Interviewer: Which surface does the binder cover? The target is a DUF306 domain-containing protein from Leucobacter, possibly just one domain of it, with this sequence: MAAGVLALSLSACGTPGGGAAQSGESGEGNRVDVGQEVLGSWSSDEKGTPRLEFSEDGTVQGTDGCNGISTSYEVQDDRVVLKEFASTLKACLGVDDWLRGVHEVRPEGDTLLVSNAAGEEIGELHRDA

The starting design is a 66-residue minibinder: GIIVEKPYMTITRDGTRYTVRFKSGRVMTFENAYRLERIADDVYYLYAYDKDGKEDERYYLNLRPQ

Co-folded model of the target and the binder:
């Protein structure tokens, strides 16, 4: 019995700009490096364009669509946890500021799942091009 | 004096200065503030005046530890 499946690489077509194709790593237990996967910019096309940008230096910056979000983050197991932050609390007509409740994010491909401190999913962001 | 005390952080008020000190060593300082309102266990609004002393904005404080 020699049925080994080695997923060396597979194309990840979505941004054909650099010519390098990236595929998910194969393995047992879904060992994804979320610290690498979370890097970059994530947003939603709803009013106010809520967004988060994760940098290699451990900072995250963005907006809930109305007020800024600026803090640091840490990778814990398969999750990315944002540290405490403060922001102004201005009101913006028609903006749902749900993202300011963020405590934890988990990247899943081109989707960033956002949860509050109680572990409840409060929304999603999508990877910017 | 101390106006909020939790295992992971304290909030103190000295006149119009509010200071949040975390056990991690992080500190947040707010000047010209006059009211702290708890809206959830680890979430507060802080009311302050702008640098010119006129009524300004509330601050949203998300102080939940990691």
């Amino acid at each position: 019995m020699a049925a080994g499946v080695l997923a060396l690489s597979l194309s990840a077509c979505g941004t054909p700009g650099g010519g390098a194709a990236q595929s998910g790593e194969s393995g047992e237990g879904n060992r994804v490096d979320v610290g690498q996967e979370v890097l970059g910019s994530w947003s939603s096309d709803e009013k106010g364009t809520p967004r988060l940008e994760f940098s290699e230096d451990g900072t995250v910056q963005g907006t809930d669509g109305c007020n800024g979000i600026s803090t640091s983050y840490e990778v814990q197991d398969d999750r990315v946890v944002l540290k405490e932050f403060a922001s102004t609390l201005k009101a913006c007509l028609g903006v749902d500021d749900w993202l300011r409740g963020v405590h934890e994010v988990r990247p899943e491909g081109d989707t960033l799942l956002v949860s509050n401190a109680a572990g409840e999913e409060i929304g999603e962001l999508h990877r910017d091009a | 004096g101390i106006i909020v005390e939790k295992p992971y952080m304290t909030i103190t008020r000295d006149g119009t200065r509010y200071t949040v000190r975390f056990k991690s060593g992080r500190v947040m300082t707010f000047e010209n503030a006059y009211r702290l309102e708890r809206i959830a266990d680890d979430v507060y609004y802080l009311y302050a005046y702008d640098k010119d002393g006129k009524e300004d904005e509330r601050y949203y404080l998300n102080l939940r530890p990691q």

Designer: It covers an exposed strand of the target and the loop residues at either end, from Lys83 to Leu89, along with nearby Arg100 and Ala117. The binder's seventh strand lies alongside, making backbone hydrogen bonds to the target's Phe85, Ser87 and Leu89, while side chains from other binder strands pack against the same stretch. All the structures here are computed, and every verdict on binding is a prediction from a modelled interface, with nothing measured.

Interviewer: Take the starting design as the reference. What does N62S do?

Designer: This mutant is predicted to bind worse. The binder's Asn62, in the seventh strand, pairs its backbone with the target's Phe85 and packs against that residue. Serine could make the same backbone bond, yet the model finds no reliable placement for the mutant. That suggests the longer amide side chain contributes something a small hydroxyl cannot.

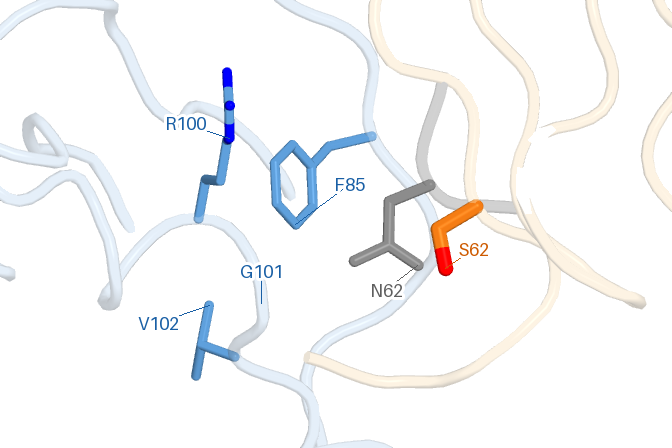
N62S overlaid on the reference pose near the target's Phe85, Arg100 and Val102, with the old side chain gray, the new one orange and target residues blue. Throughout, dashed lines are the polar contacts of just the one model drawn; the text counts only contacts that most of the models share.

Interviewer: And L63N, one position along?

Designer: That is a large predicted loss. Leu63 sits in the binder's loop after the seventh strand and only grazes the target's Glu84, so its contacts don't explain why the modelled complex becomes uncertain. Possibly the hydrophobic side chain helps anchor the end of the strand within the binder.

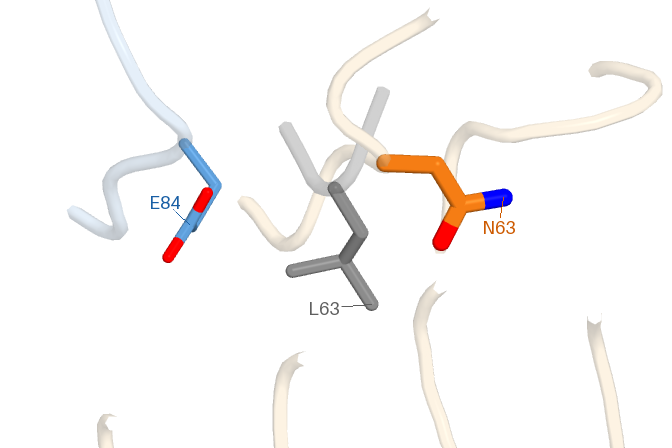
L63N overlaid on the reference pose beside the target's Glu84.

Interviewer: How does E57Y fare?

Designer: It is less likely to bind, by the model. The binder's Glu57, early in the seventh strand, just brushes the target's Lys90, and with tyrosine there is no dependable pose. Losing a negative charge near a lysine could matter, but so faint a contact is thin evidence.

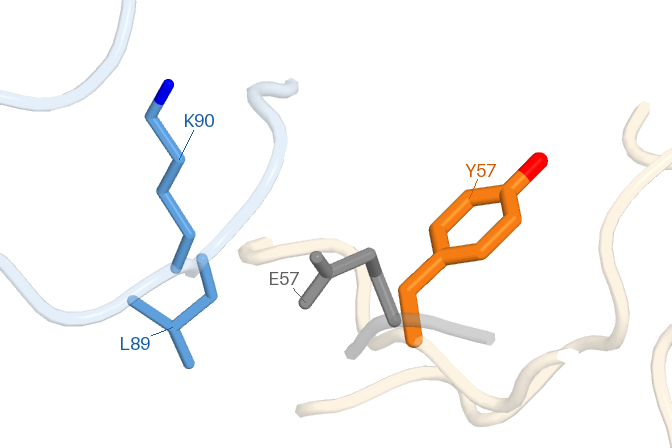
E57Y with the target's Leu89 and Lys90.

Interviewer: What about F30A?

Designer: The substitution is predicted to be very damaging. Phe30, on the binder's fourth strand, packs against the target's Ala86. An alanine on the target offers only a methyl group, so the binder presumably has to supply the bulk to close that space. With alanine on both sides, no convincing complex emerges.

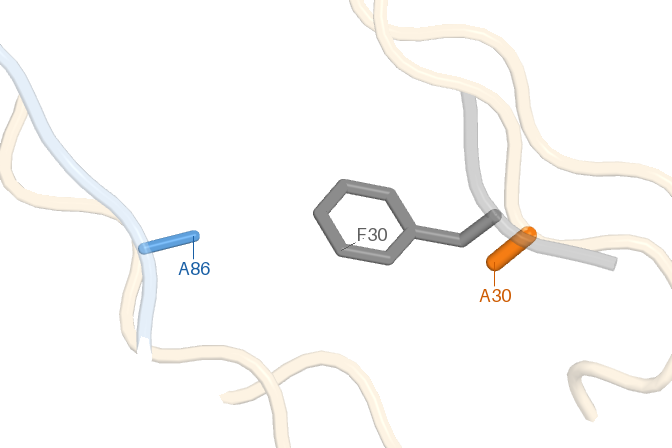
F30A overlaid on the reference pose opposite the target's Ala86.

Interviewer: What happens with E57K + L61E?

Designer: The pair is predicted to bind far worse. Both positions are in the binder's seventh strand, where Leu61 packs on the target's Ala86 and Glu57 lies near its Lys90. The mutant, which the model cannot place with confidence, would put a carboxylate against a methyl group and a positive charge near another. Either could be costly, and their effects can't be separated.

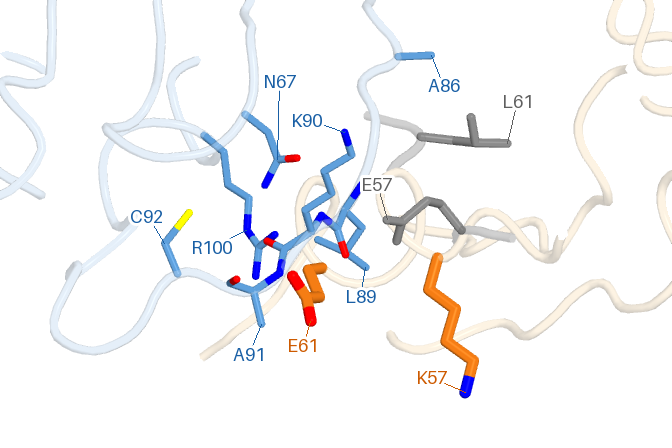
E57K + L61E overlaid on the reference pose, with target residues including Ala86, Leu89 and Lys90.

Interviewer: Where does Y45M come out?

Designer: It comes out as a predicted loss. Tyr45, on the binder's sixth strand, rests against the target's Leu89. Methionine is hydrophobic and might seem a fair partner for leucine, but the binding pose becomes doubtful. Hydrophobicity alone seems not to be enough at this position.

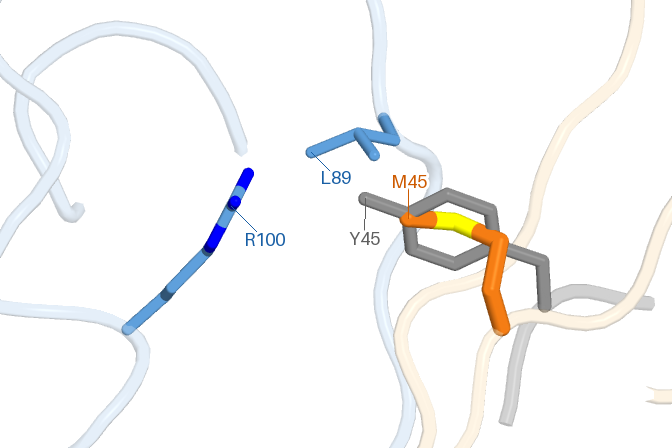
Y45M with the target's Leu89 and Arg100.

Interviewer: What is the verdict on F22N?

Designer: That mutant is predicted to bind worse. Phe22 reaches from the binder's third strand to pack on the target's Glu84. Although glutamate is charged at its tip, its stem is nonpolar and can lie against a ring. Asparagine probably covers it less well, and the model no longer settles on a pose.

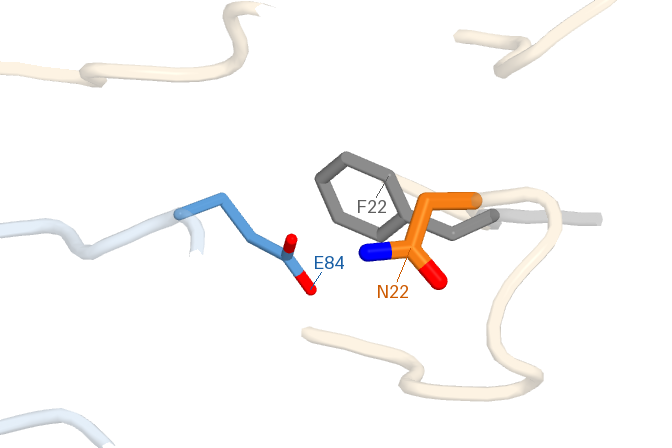
F22N overlaid on the reference pose next to the target's Glu84.

Interviewer: And L61Y + L63M together?

Designer: By the model, that mutant is much less likely to bind. In the reference, the binder's Leu61 meets the target's Ala86 and Leu63 scarcely reaches Glu84, while the mutant has no trustworthy arrangement. Tyrosine may be too large for the space beside the paired strands, or methionine may support the loop poorly. Neither is tested alone.

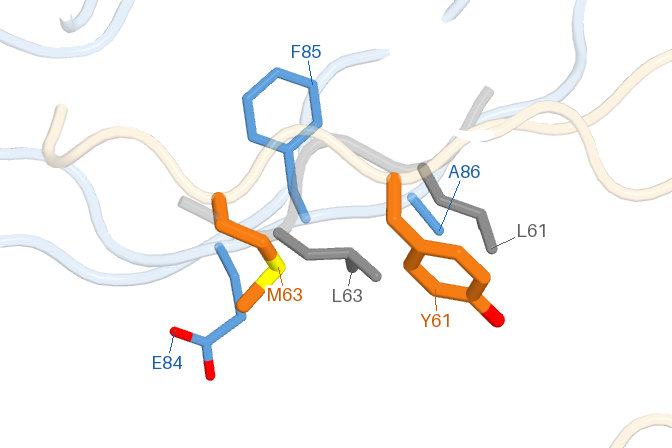
L61Y + L63M overlaid on the reference pose along the target's Glu84, Phe85 and Ala86.

Interviewer: How about Y45R + E57P?

Designer: The combination is predicted to be damaging. It replaces the binder's ring against the target's Leu89 with a long, charged side chain, and the glutamate near Lys90 with proline, which generally fits strands badly. The complex can't be modelled reliably. Each position has already given a predicted loss when changed alone, so both are suspects.

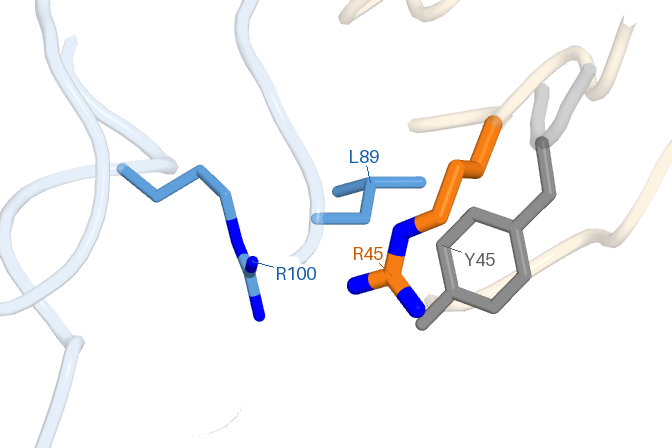
The Y45R substitution with the target's Leu89 and Arg100.

Interviewer: What does N62Q give?

Designer: It is predicted to be tolerated, about level with the reference. The binder's Gln62 keeps the backbone bond to the target's Phe85 but loses the packing, and the pose shifts. The binder's Arg26 now packs on the target's Thr71 and Ser72 instead of Glu84, and its Gln66 gains a hydrogen bond to His103. Meanwhile its Met28 comes away from Phe85 and its Tyr60 stops packing on Arg100. Those changes appear to cancel, so the reference keeps Asn62.

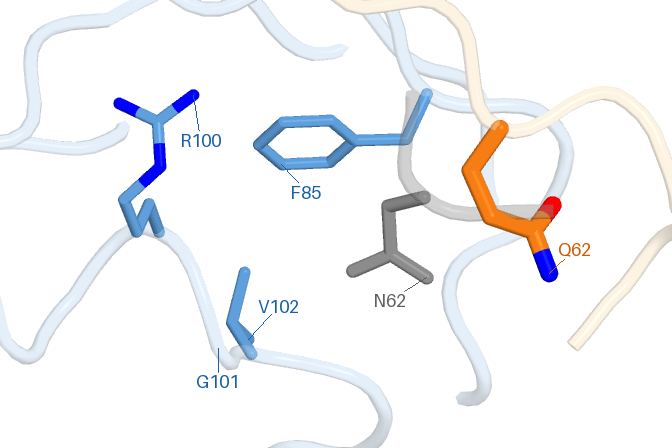
N62Q among the target's Phe85, Arg100, Gly101 and Val102.

Interviewer: What do you get from F22Y + M28F?

Designer: A large predicted loss. The binder's Phe22 and Met28, on adjacent strands, both pack on the target's Glu84, and Met28 also touches Phe85. One gains a hydroxyl and the other trades a flexible chain for a rigid ring, leaving no credible pose. Crowding is a plausible cause, though it can't be pinned on either substitution.

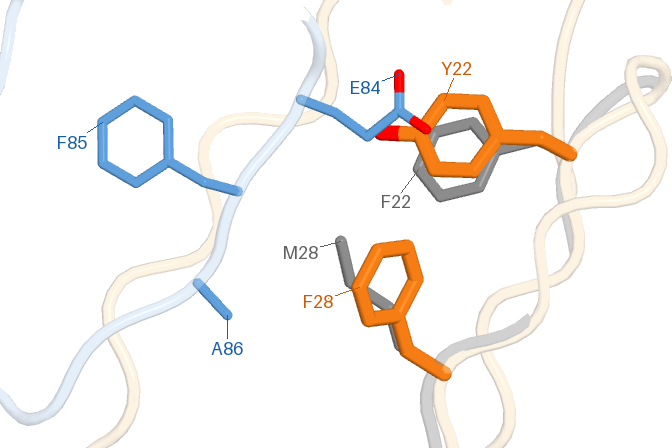
F22Y + M28F overlaid on the reference pose facing the target's Glu84, Phe85 and Ala86.

Interviewer: And N62P?

Designer: It is predicted to bind far worse, with no pose the model trusts. The binder's Asn62 pairs with the target's Phe85 through its backbone. Proline has no backbone amide hydrogen to donate and restricts the chain's shape, so it probably disrupts that pairing. Serine and glutamine both leave the backbone chemistry intact, which fits their milder results.

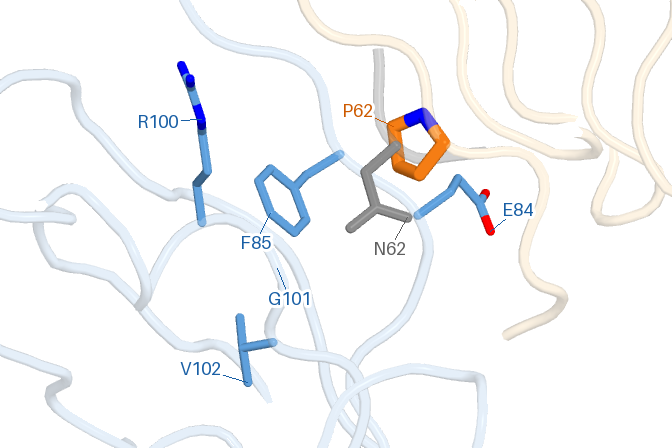
N62P overlaid on the reference pose near the target's Glu84, Phe85 and Arg100.

Interviewer: How does M28R + Y45V do?

Designer: That pair is predicted to be severely damaging. The binder gives up both Met28, against the target's Glu84 and Phe85, and Tyr45, against Leu89, and its placement becomes uncertain. Arginine might look attractive near a glutamate, but it would also bring charge up to a phenylalanine. Valine shortens the reach toward Leu89, so the cause stays ambiguous.

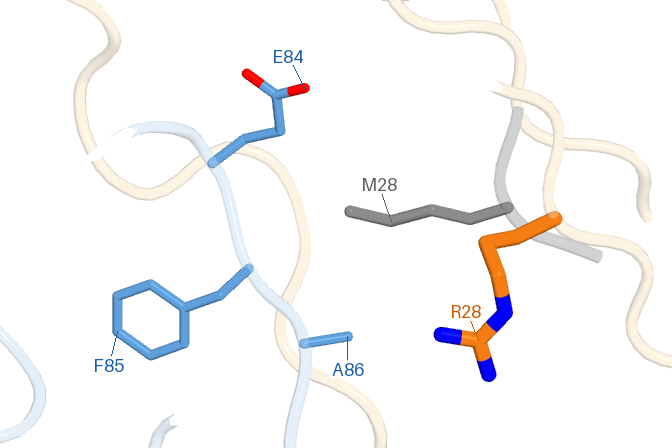
The M28R substitution overlaid on the reference pose by the target's Glu84, Phe85 and Ala86.

Interviewer: What about F30V?

Designer: The model makes it much less likely to bind. Valine keeps the binder's position 30 hydrophobic and suits a strand, yet the pose is as unconvincing as with alanine. Together these mutants suggest that the size or flat shape of phenylalanine matters, for reaching the target's Ala86 or for supporting the binder's own sheet.

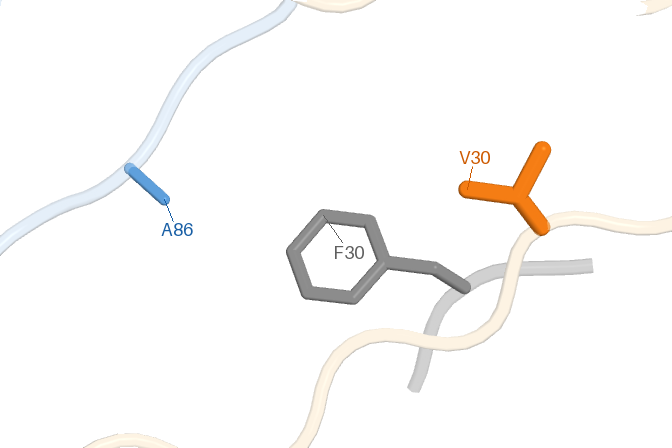
F30V opposite the target's Ala86.

Interviewer: What comes of Q66I?

Designer: It is predicted to bind far better. Gln66, the binder's C-terminal residue, packs only on the target's Lys83. Isoleucine keeps that contact and adds Glu74 and Val81. The likely explanation is that valine and the nonpolar stems of glutamate and lysine form a patch that suits a branched hydrocarbon better than an amide. This mutant becomes the reference.

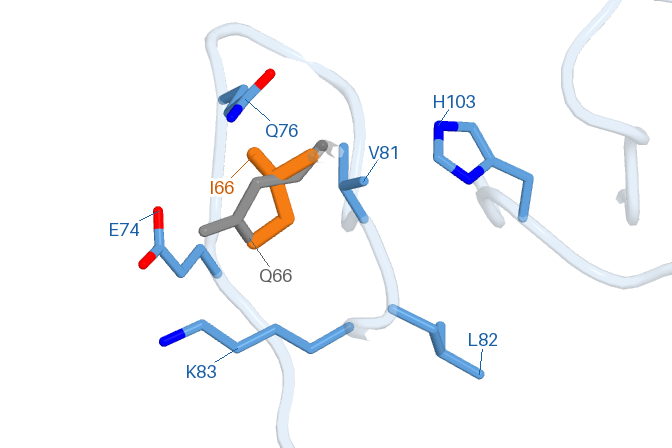
Q66I with target residues including Glu74, Val81, Leu82 and Lys83.

Interviewer: On that reference, what does Y45N + R64K do?

Designer: It brings a predicted gain. In the binder's C-terminal loop, Lys64 packs on the target's His103 and Ala117, as Arg64 does in the reference, and adds a hydrogen bond to the backbone of Ala117. The binder's Asn45 only skims Leu89, where tyrosine packs against it. Elsewhere, the binder's Asn62 gains a hydrogen bond to the backbone of the target's Arg100 and its Ile66 reaches Leu82, while its Tyr60 loses packing on Phe85 and its own bond to the Arg100 backbone.

The lysine's new bond is an appealing explanation, but neither substitution is isolated. We do learn that a ring at position 45 is dispensable in this setting. Both substitutions go into the reference.

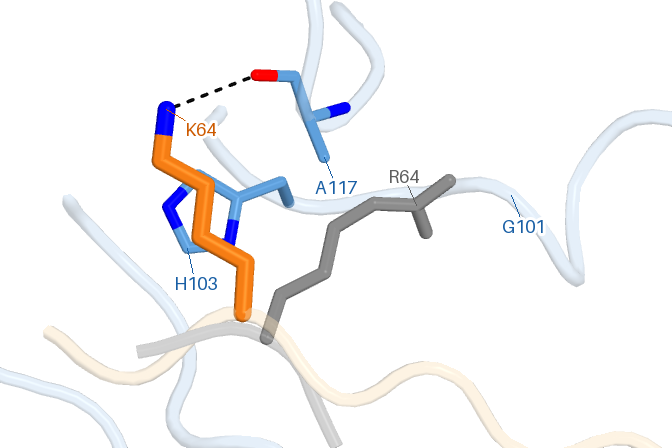
The R64K substitution with the target's Gly101, His103 and Ala117.

Interviewer: How does R58F compare?

Designer: It is predicted to be advantageous. The binder's Arg58, in the seventh strand, makes a backbone hydrogen bond with the target's Leu89 and packs on it, and phenylalanine does both too. The contacts alone therefore don't explain the result, but a nonpolar ring is plausibly a better neighbour for leucine than a charged side chain. The binder's Arg26 also ends up near the target's Lys83, a like-charge approach that doesn't erase the predicted gain. Phe58 is carried forward.

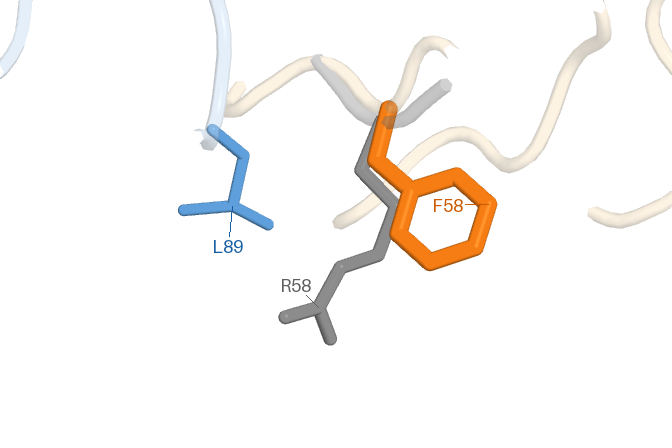
R58F beside the target's Leu89.

Interviewer: And M28E + K64L?

Designer: That mutant is predicted to bind far worse, and no stable picture of the complex emerges. The binder's Met28 packs on the target's Glu84 and Phe85, so glutamate there would bring negative charges together. Leucine at the binder's position 64 lacks the amino group that can bond to the backbone of the target's Ala117. Either or both could be responsible.

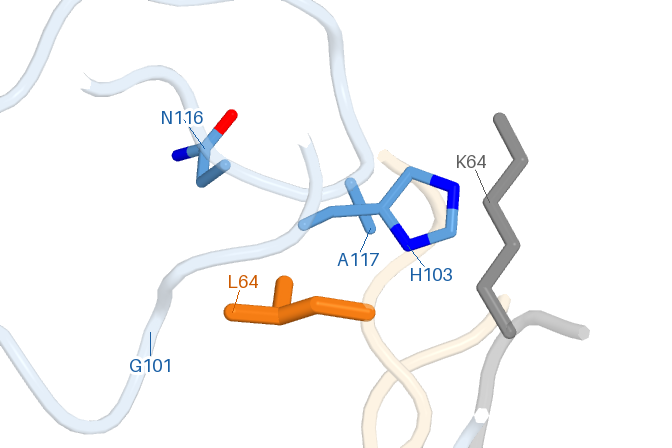
The K64L substitution overlaid on the reference pose near the target's His103, Asn116 and Ala117.

Interviewer: What does M28A do?

Designer: It causes a large predicted loss. Alanine is probably too short to replace the binder's Met28 against the target's Glu84 and Phe85, and the model cannot place the mutant with any assurance. This isolates position 28, where phenylalanine, arginine and glutamate appear only in pairs. All those results are consistent with a preference for a long, flexible, uncharged side chain.

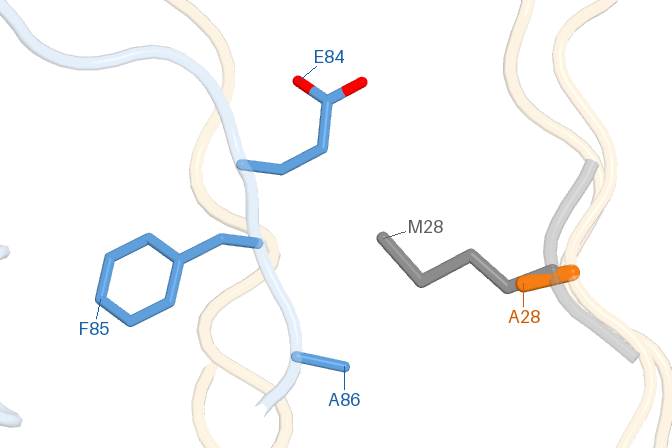
M28A facing the target's Glu84, Phe85 and Ala86.

Interviewer: Which design is best overall?

Designer: The one carrying Y45N + R58F + R64K + Q66I, which has a confidently modelled interface and is predicted to bind far better than the start. Its sequence is: GIIVEKPYMTITRDGTRYTVRFKSGRVMTFENAYRLERIADDVYNLYAYDKDGKEDEFYYLNLKPI

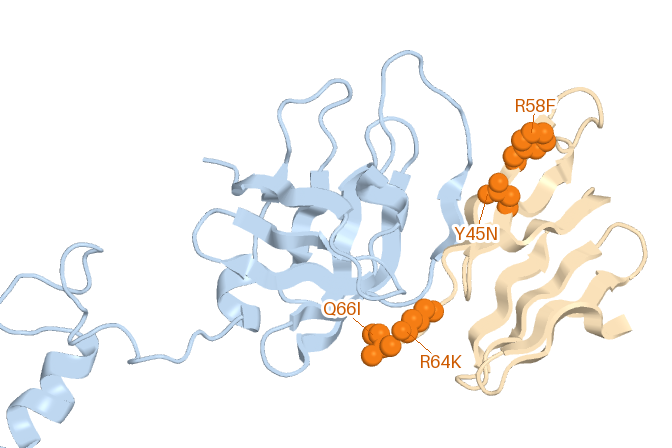
The whole final complex, with the target pale blue, the binder pale orange and the side chains that differ from the start as orange spheres.

Interviewer: So what does this target want from a binder?

Designer: The predictions favor a strand, binder positions 58 to 62, whose backbone pairs with the target's Leu89, Ser87 and Phe85. Along it they favor phenylalanine at 58 against Leu89 and an amide at 62, where the final design's asparagine also bonds to the backbone of the target's Arg100 and Val102. The binder's Tyr59 and Tyr60 pack on the target's Thr88, Leu89 and Arg100, and its Arg26 forms a salt bridge with Glu84, but those binder positions are untested.

Beside the strand, the predictions favor well-fitted nonpolar packing: the binder's Phe22 and Met28 over the target's Glu84, with Met28 reaching Phe85, and its Phe30 and Leu61 around Ala86. At the tail they favor a branched hydrophobic residue at 66, covering the target's Glu74, Val81, Leu82 and Lys83. Lysine at 64, bonded to the backbone of the target's Ala117, is supported only together with asparagine at 45, which packs on Leu89 in the final model.

They argue against shrinking the binder's positions 22, 28 or 30, putting proline or serine at 62, and casually replacing Glu57 or Leu63, however slight their contacts look. Charge or extra bulk at 28 and 61 also looks risky in the model, though that evidence comes only from paired substitutions.